Engineer: What surface of the target does the binder cover?

Analyst: A hydrophobic pocket and its rim of polar and basic residues, on the cyclophilin-type domain of cyp15, a peptidyl-prolyl cis-trans isomerase from Rhizopus delemar. All the structures and binding effects here are computed predictions, not measurements.

Engineer: The target sequence is: LGTSAIIRTTSGDIHMRLFPDAAPKAVENFTTHAKNGYYDNLIFHRVIKGFMIQTGCPFGDGTGGESIWGDDFEDEFSREFRHDRPYTVSMANAGPNTNGSQFFITVAPTTWLDNKHSVFGRVTAGMDVVHSIESAKVDKTNKPLDDIKIINIDI

The starting minibinder, 66 residues long, is: MSELSKLVLKLVKKKGFDYLDFELVEGVLEDPEEATEEMQESAQEIIDFITKDPEDAEEFEKLKNQ

Computed backbone of the complex, before any changes:
Amino acid sequence: LGTSAIIRTTSGDIHMRLFPDAAPKAVENFTTHAKNGYYDNLIFHRVIKGFMIQTGCPFGDGTGGESIWGDDFEDEFSREFRHDRPYTVSMANAGPNTNGSQFFITVAPTTWLDNKHSVFGRVTAGMDVVHSIESAKVDKTNKPLDDIKIINIDI
Amino acid sequence: MSELSKLVLKLVKKKGFDYLDFELVEGVLEDPEEATEEMQESAQEIIDFITKDPEDAEEFEKLKNQ
């Protein structure tokens, strides 16, 4: 499993370290989807200033996304890797053990998400890009008015 | 899960918000000391939107004050 990734976006590149020992399924799912082009041209469909930016939905509306195995997969919680700082990369879900393809990057500590979302990485460069996306103008459901896309993800 | 949290989750889903929106609102309501001013403002905007119906607003305030 790879230990780093570059999310190339229309706003610039975001570099991240992955945590395969702590979240092996989440990392395998992310890197395999990335290599297969699953995330190519997907938008950041949900942005909440001061909280996080979210992407990985093939439908662009938060309703979609499958794991590489075709089914939701279990949570992978770590005592070591918590939502205790900004730039934490974590799996989105719809409750326990519902991980698909969507993920988010925090811009502040969000410790109430600990033991609810699987942390699988951390941004190591491109924090200015994360904040550029965070500052996008959004509609009433927090979807950016102008699409911000993942061009591709390099593993 | 508290009755307030159940109401928030129901209203979030009804209005097309994401599960993380529910968790932001729940987190701010349960532990405001961990929330930044921006998080509190974002949570309040969501609350305002999901409680635009006066019946929902009344129920929300009732449960919040319990």
């Amino acid at each position: 499993l790879g230990t780093s990734a570059i999310i190339r976006t229309t706003s610039g590149d975001i570099h991240m370290r992955l945590f395969p020992d702590a979240a092996p399924k989440a990392v395998e799912n992310f890197t395999t989807h990335a290599k297969n082009g699953y995330y190519d041209n997907l938008i950041f469909h949900r942005v909440i200033k001061g909280f996080m930016i979210q992407t990985g939905c093939p439908f662009g509306d938060g309703t979609g996304g499958e794991s590489i195995w075709g089914d939701d997969f279990e949570d992978e919680f770590s005592r070591e890797f918590r939502h205790d700082r900004p730039y934490t990369v974590s799996m989105a879900n719809a409750g326990p053990n519902t991980n698909g393809s969507q993920f988010f990057i925090t811009v502040a500590p969000t410790t109430w998400l600990d033991n609810k979302h699987s942390v699988f990485g951390r941004v190591t460069a491109g924090m200015d890009v994360v904040h550029s996306i965070e500052s996008a103008k959004v509609d009433k459901t927090n979807k950016p008015l102008d699409d911000i896309k993942i061009i591709n993800i390099d593993i | 899960m508290s009755e307030l949290s159940k109401l928030v989750l129901k209203l979030v889903k009804k209005k097309g918000f994401d599960y993380l929106d529910f968790e932001l609102v729940e987190g701010v309501l349960e532990d405001p000391e961990e929330a930044t001013e921006e998080m509190q403002e974002s949570a309040q905007e969501i609350i305002d939107f999901i409680t635009k119906d006066p019946e929902d607003a009344e129920e929300f305030e009732k449960l919040k004050n319990q």

Round one changes binder Leu24 to Phe. What happens?

Analyst: Leu24, in helix 2, rests against target Ile48 and Phe51. The substitution brings a large predicted gain and becomes the running best. Phenylalanine keeps those contacts and reaches target Trp112, probably covering the hydrophobic patch more fully.

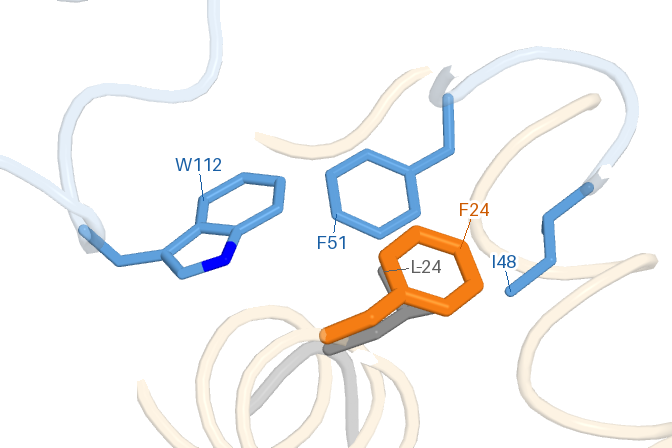
Leu24 to Phe, with the old side chain gray, the new one orange, and target Ile48, Phe51 and Trp112 blue. Only one of the repeated predictions is pictured each time, with dashes for its possible hydrogen bonds; the text goes by what most predictions agree on, which may be fewer bonds.

Engineer: What about Leu20 to Tyr with Ile46 to His?

Analyst: Leu20, in helix 2, sits in the pocket formed by target Phe51, Met52, Phe104, Leu113 and His117. Binder Ile46, in helix 3, grazes target Ile48 and Asn142. This variant is far less likely to bind, by the model, and is dropped. It has no reliable placement, and this round cannot separate the two effects.

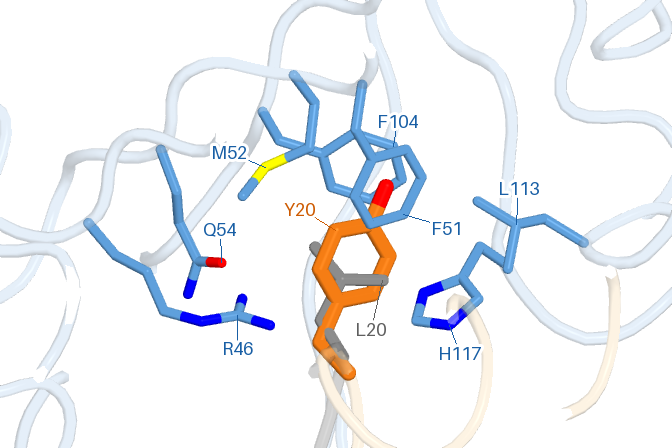
Leu20 to Tyr among target Phe51, Met52, Phe104, Leu113 and His117.

Engineer: And Leu20 to Tyr alone?

Analyst: Replacing just that pocket leucine is expected to reduce affinity sharply, so leucine stays. Again the complex is uncertain. Tyrosine is enough to cause the loss, perhaps because its ring and hydroxyl do not fit.

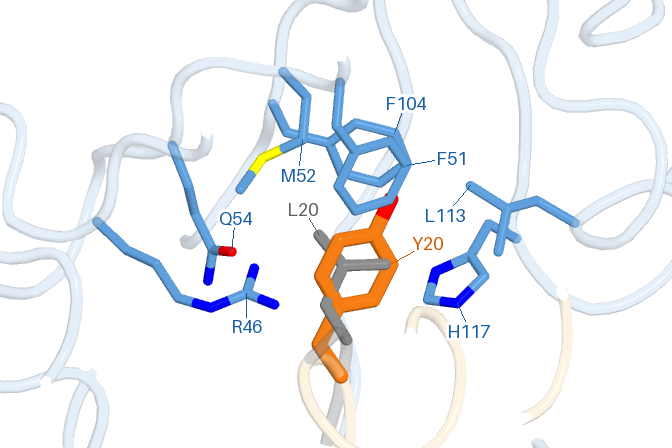
Leu20 to Tyr beside target Arg46, Gln54, Phe104 and His117.

Engineer: How does Glu23 to Thr fare?

Analyst: Glu23, in helix 2, lies against target Leu113 and hydrogen-bonds to target His117. The predicted loss is large, and glutamate stays. Threonine retains only a backbone hydrogen bond to target Trp112, apparently being too short for the other contacts.

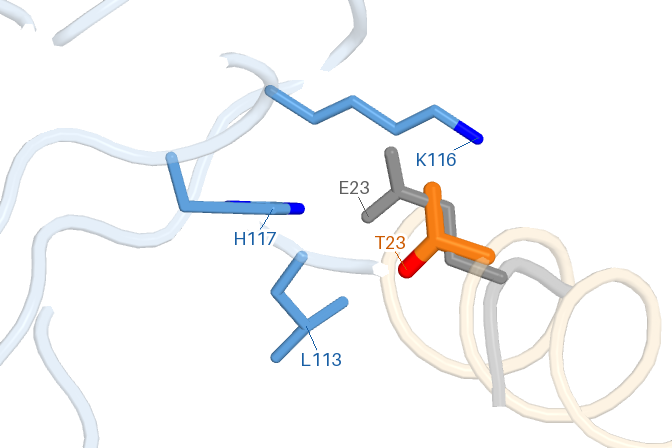
Glu23 to Thr near target Leu113, Lys116 and His117.

Engineer: Round five pairs Met39 to Lys with Ser42 to Gln.

Analyst: Both are in helix 3, where Met39 touches target Trp112 and Ser42 hydrogen-bonds to the backbone of target Lys49. Binding becomes much less likely, by the model, so neither is kept. No dependable structure emerges. A charge beside the tryptophan or crowding near that backbone could be responsible.

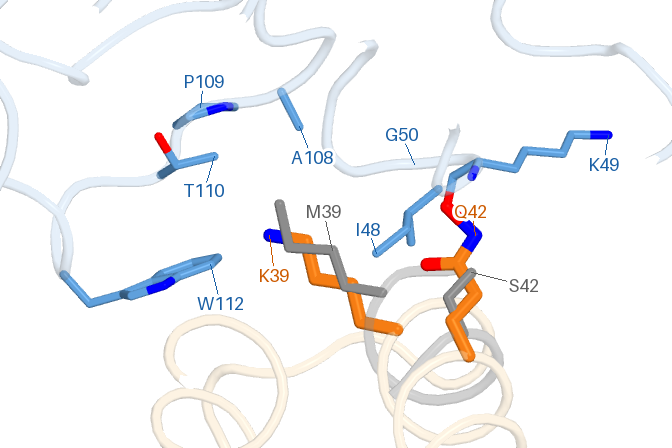
Met39 to Lys and Ser42 to Gln near target Lys49, Gly50 and Trp112.

Engineer: What does Asp21 to Gln do?

Analyst: Asp21, in helix 2, forms a salt bridge with target Arg46. The substitution is expected to enhance affinity greatly and joins the running best. Glutamine lies against Arg46 and hydrogen-bonds to target Asn142 and the backbone of target Thr141. These links to the loop seem to outweigh the salt bridge.

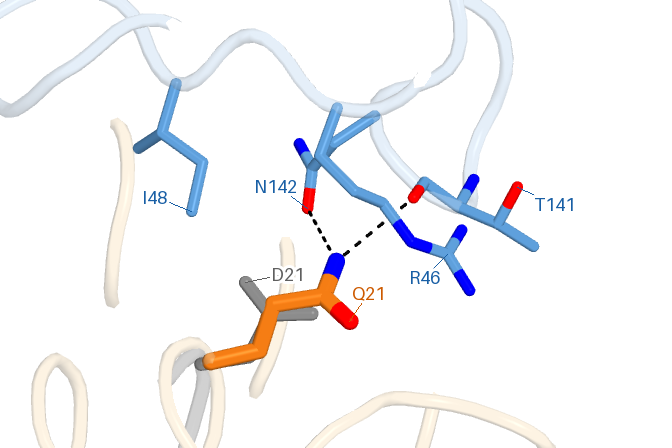
Asp21 to Gln with target Arg46, Thr141 and Asn142.

Engineer: And Tyr19 to Leu with Ile46 to Trp?

Analyst: Tyr19, in helix 2, covers target Ala94 and Gly95, while binder Ile46 still only brushes the target. The pair gives a large predicted loss and is set aside. Without a trustworthy bound structure, either the missing flat ring or the added bulk might explain it.

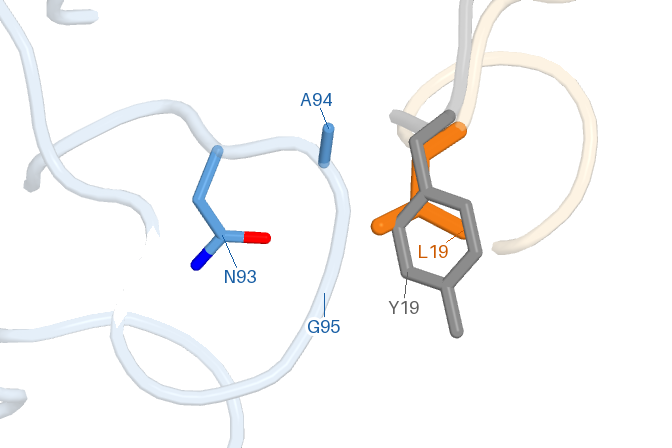
Tyr19 to Leu beside target Asn93, Ala94 and Gly95.

Engineer: What follows from Phe24 to Gln?

Analyst: Phe24 spans target Ile48, Phe51 and Trp112. With glutamine, the design is much less likely to bind, by the model, so phenylalanine remains. The binder's position becomes uncertain, and a polar amide probably suits this greasy patch poorly.

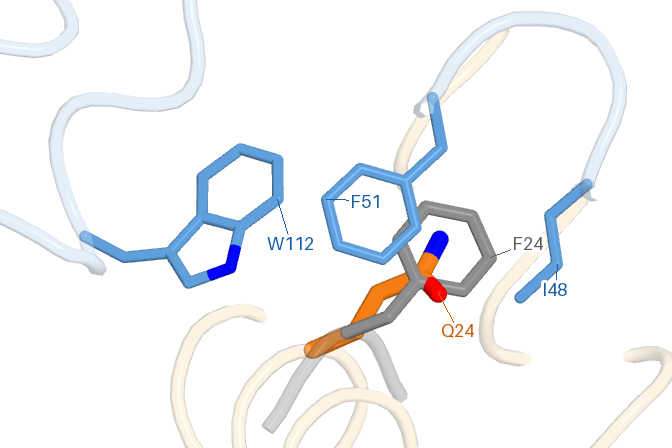
Phe24 to Gln with target Ile48, Phe51 and Trp112.

Engineer: Round nine changes Gln21 to Glu.

Analyst: Gln21 contacts target Arg46, Thr141 and Asn142. This is a predicted loss, and glutamine stays. Glutamate makes a salt bridge with Arg46 and still bonds to Asn142, but loses the Thr141 backbone bond. That suggests the site favors a hydrogen-bond donor, which neither acidic side chain offers.

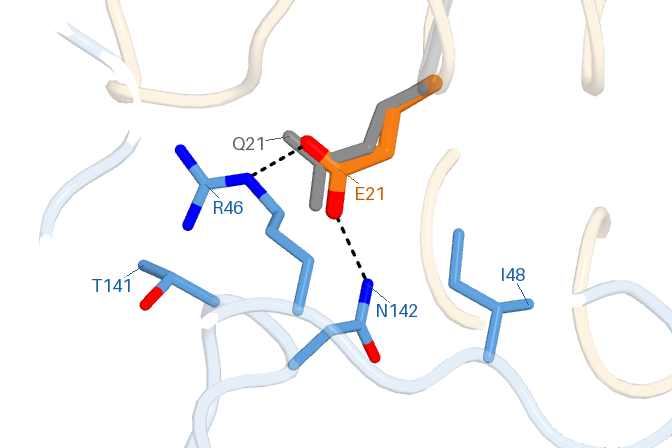
Gln21 to Glu near target Arg46, Ile48, Thr141 and Asn142.

Engineer: What about Leu20 to Val?

Analyst: Here Leu20 touches target Phe51, Met52, Phe104 and Leu113. Valine is expected to reduce affinity greatly and is not kept. It reaches only Phe51, probably leaving the pocket underfilled.

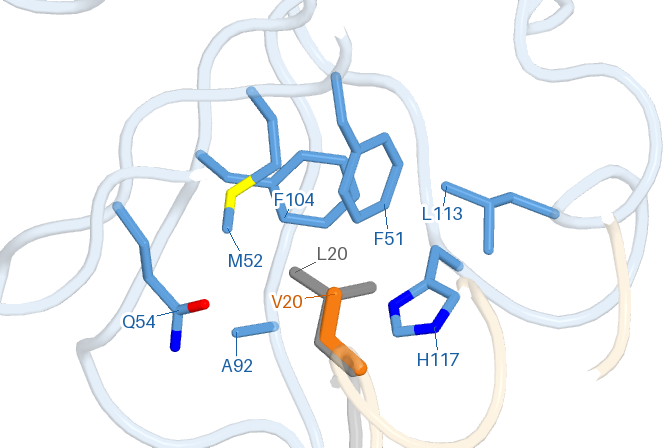
Leu20 to Val among target Phe51, Met52, Phe104 and Leu113.

Engineer: And Phe17 to Leu with Gly27 to Phe?

Analyst: Phe17, in a loop, leans on target Thr141, and Gly27, in helix 2, hardly reaches target Trp112. Together the substitutions give a predicted gain, and both enter the running best. Leu17 keeps the Thr141 contact and Phe27 settles against Trp112. Binder Leu20 trades target Phe51 and Met52 for Ala92 and His117. The added aromatic packing may help, but neither substitution is isolated.

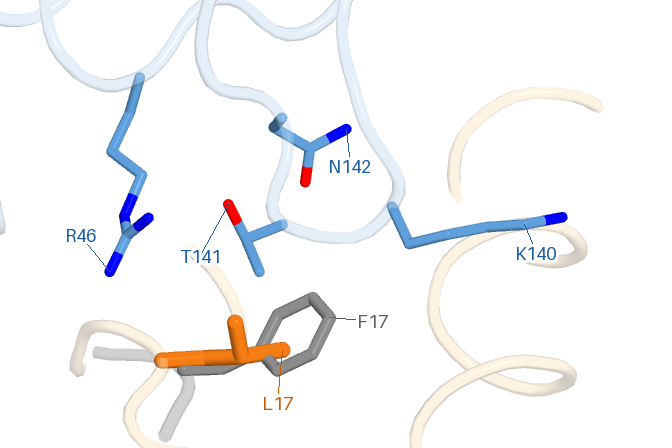
Phe17 to Leu near target Arg46, Lys140 and Thr141.

Engineer: How does Gly16 to Trp fare?

Analyst: Gly16, in the same loop, hydrogen-bonds through its backbone to target Arg46. Predicted affinity is about unchanged, so glycine stays. The bond persists, and the new ring apparently finds nothing to grip.

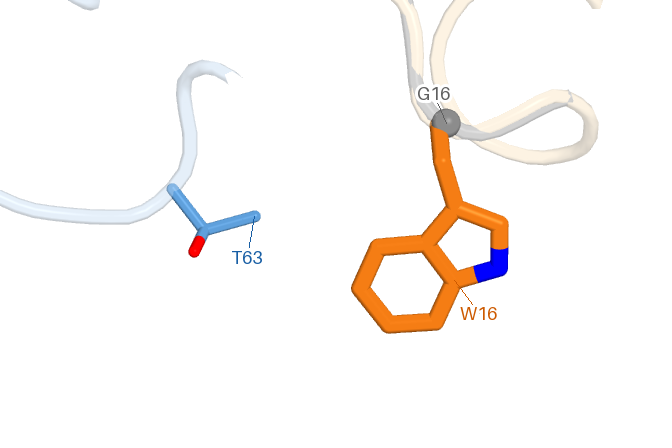
Gly16 to Trp with target Thr63.

Engineer: Round thirteen combines Leu17 to Glu and Ile46 to Glu.

Analyst: Leu17 rests on target Thr141, and binder Ile46 skims target Ile48 and Asn142. The result is a large predicted loss, and both are discarded. The glutamates make only glancing contact, while binder Gly16 loses its bond to target Arg46 and binder Gln21 its bond to Thr141. The added charges may unsettle this network, though their separate roles are unknown.

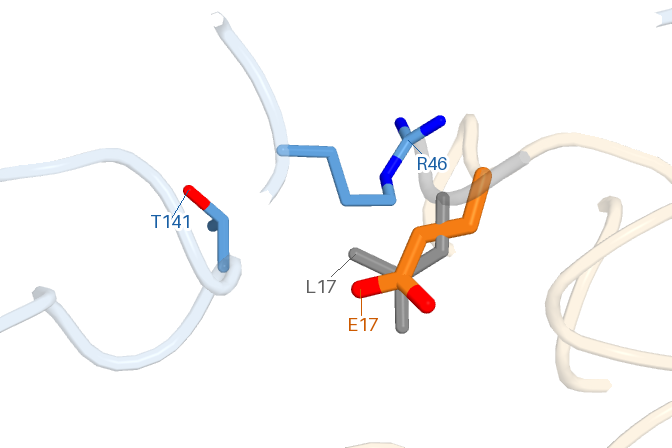
Leu17 to Glu beside target Arg46 and Thr141.

Engineer: What about Asp18 to Ser with Glu38 to Val?

Analyst: Loop residue Asp18 forms a salt bridge with target Arg46 and a hydrogen bond with target Gln54. Glu38, in helix 3, pairs with target Lys49 but lies near the like charge of target Glu134. Binding is about equally likely, by the model, and the running best stands. Ser18 scarcely meets Gln54, while Val38 touches target Lys49 and Gly50. Relief of repulsion might offset the lost salt bridges, or these bridges may contribute little.

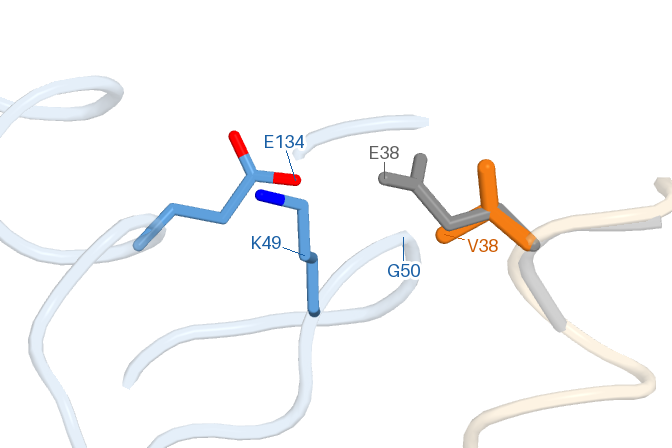
Glu38 to Val near target Lys49, Gly50 and Glu134.

Engineer: What does Phe24 to Leu do in this background?

Analyst: Phe24 still covers target Ile48, Phe51 and Trp112. Expected affinity holds roughly level, and phenylalanine is retained. Leucine touches Phe51 and, unlike at the start, Trp112. With binder Phe27 also on that tryptophan, the larger residue at 24 may matter less.

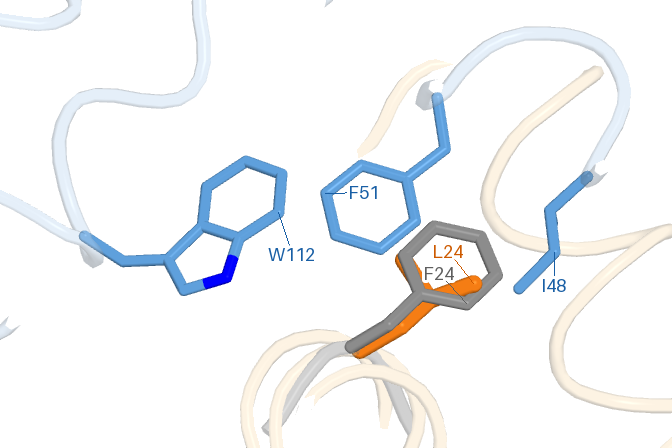
Phe24 to Leu with target Ile48, Phe51 and Trp112.

Engineer: And Leu20 to Ile?

Analyst: Leu20 now contacts target Ala92, Phe104, Leu113 and His117. There is no clear predicted change, so leucine stays. Isoleucine meets target Phe51, Met52 and Phe104, suggesting that the same hydrophobic volume can fill the pocket another way.

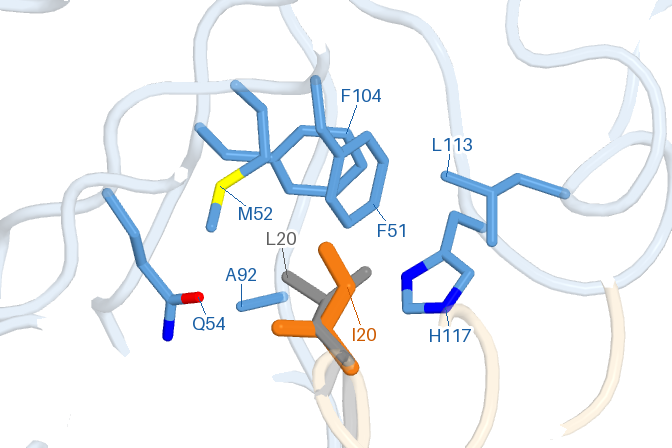
Leu20 to Ile among target Phe51, Met52, Ala92 and Phe104.

Engineer: Which design ranks best overall?

Analyst: The one from round eleven, carrying Phe17 to Leu, Asp21 to Gln, Leu24 to Phe and Gly27 to Phe. It is far more likely to bind than the start, by the model, and its interface is predicted with confidence.

Its sequence is: MSELSKLVLKLVKKKGLDYLQFEFVEFVLEDPEEATEEMQESAQEIIDFITKDPEDAEEFEKLKNQ

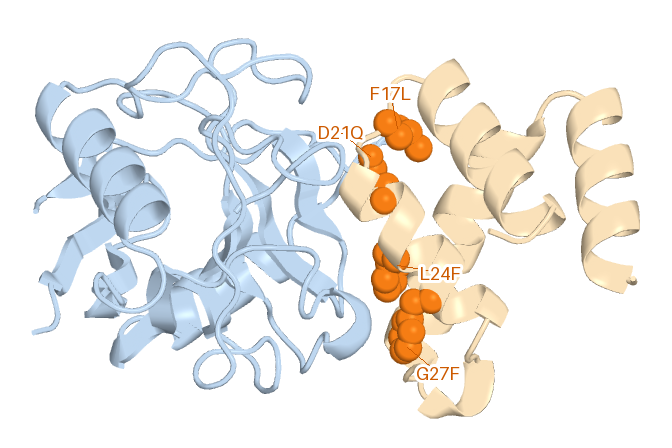
The whole complex, with the target pale blue, the binder pale orange and the side chains that differ from the start as orange spheres.

Engineer: So what does this target want from a binder?

Analyst: The predictions favor an interface built on binder helix 2. Position 20 takes leucine or isoleucine for the pocket, 21 takes glutamine for target Thr141 and Asn142, and 23 takes glutamate for target His117. Position 24 needs a hydrophobic side chain reaching target Trp112: phenylalanine, or leucine once binder Leu17 and Phe27 are present. Binder positions 16, 18 and 38 look more tolerant.

The substitutions to avoid, by the model, are tyrosine or valine at 20, acids at 21, threonine at 23 and glutamine at 24. Evidence from paired changes alone also favors keeping binder Tyr19, Met39, Ser42 and Ile46, and leaving position 17 uncharged.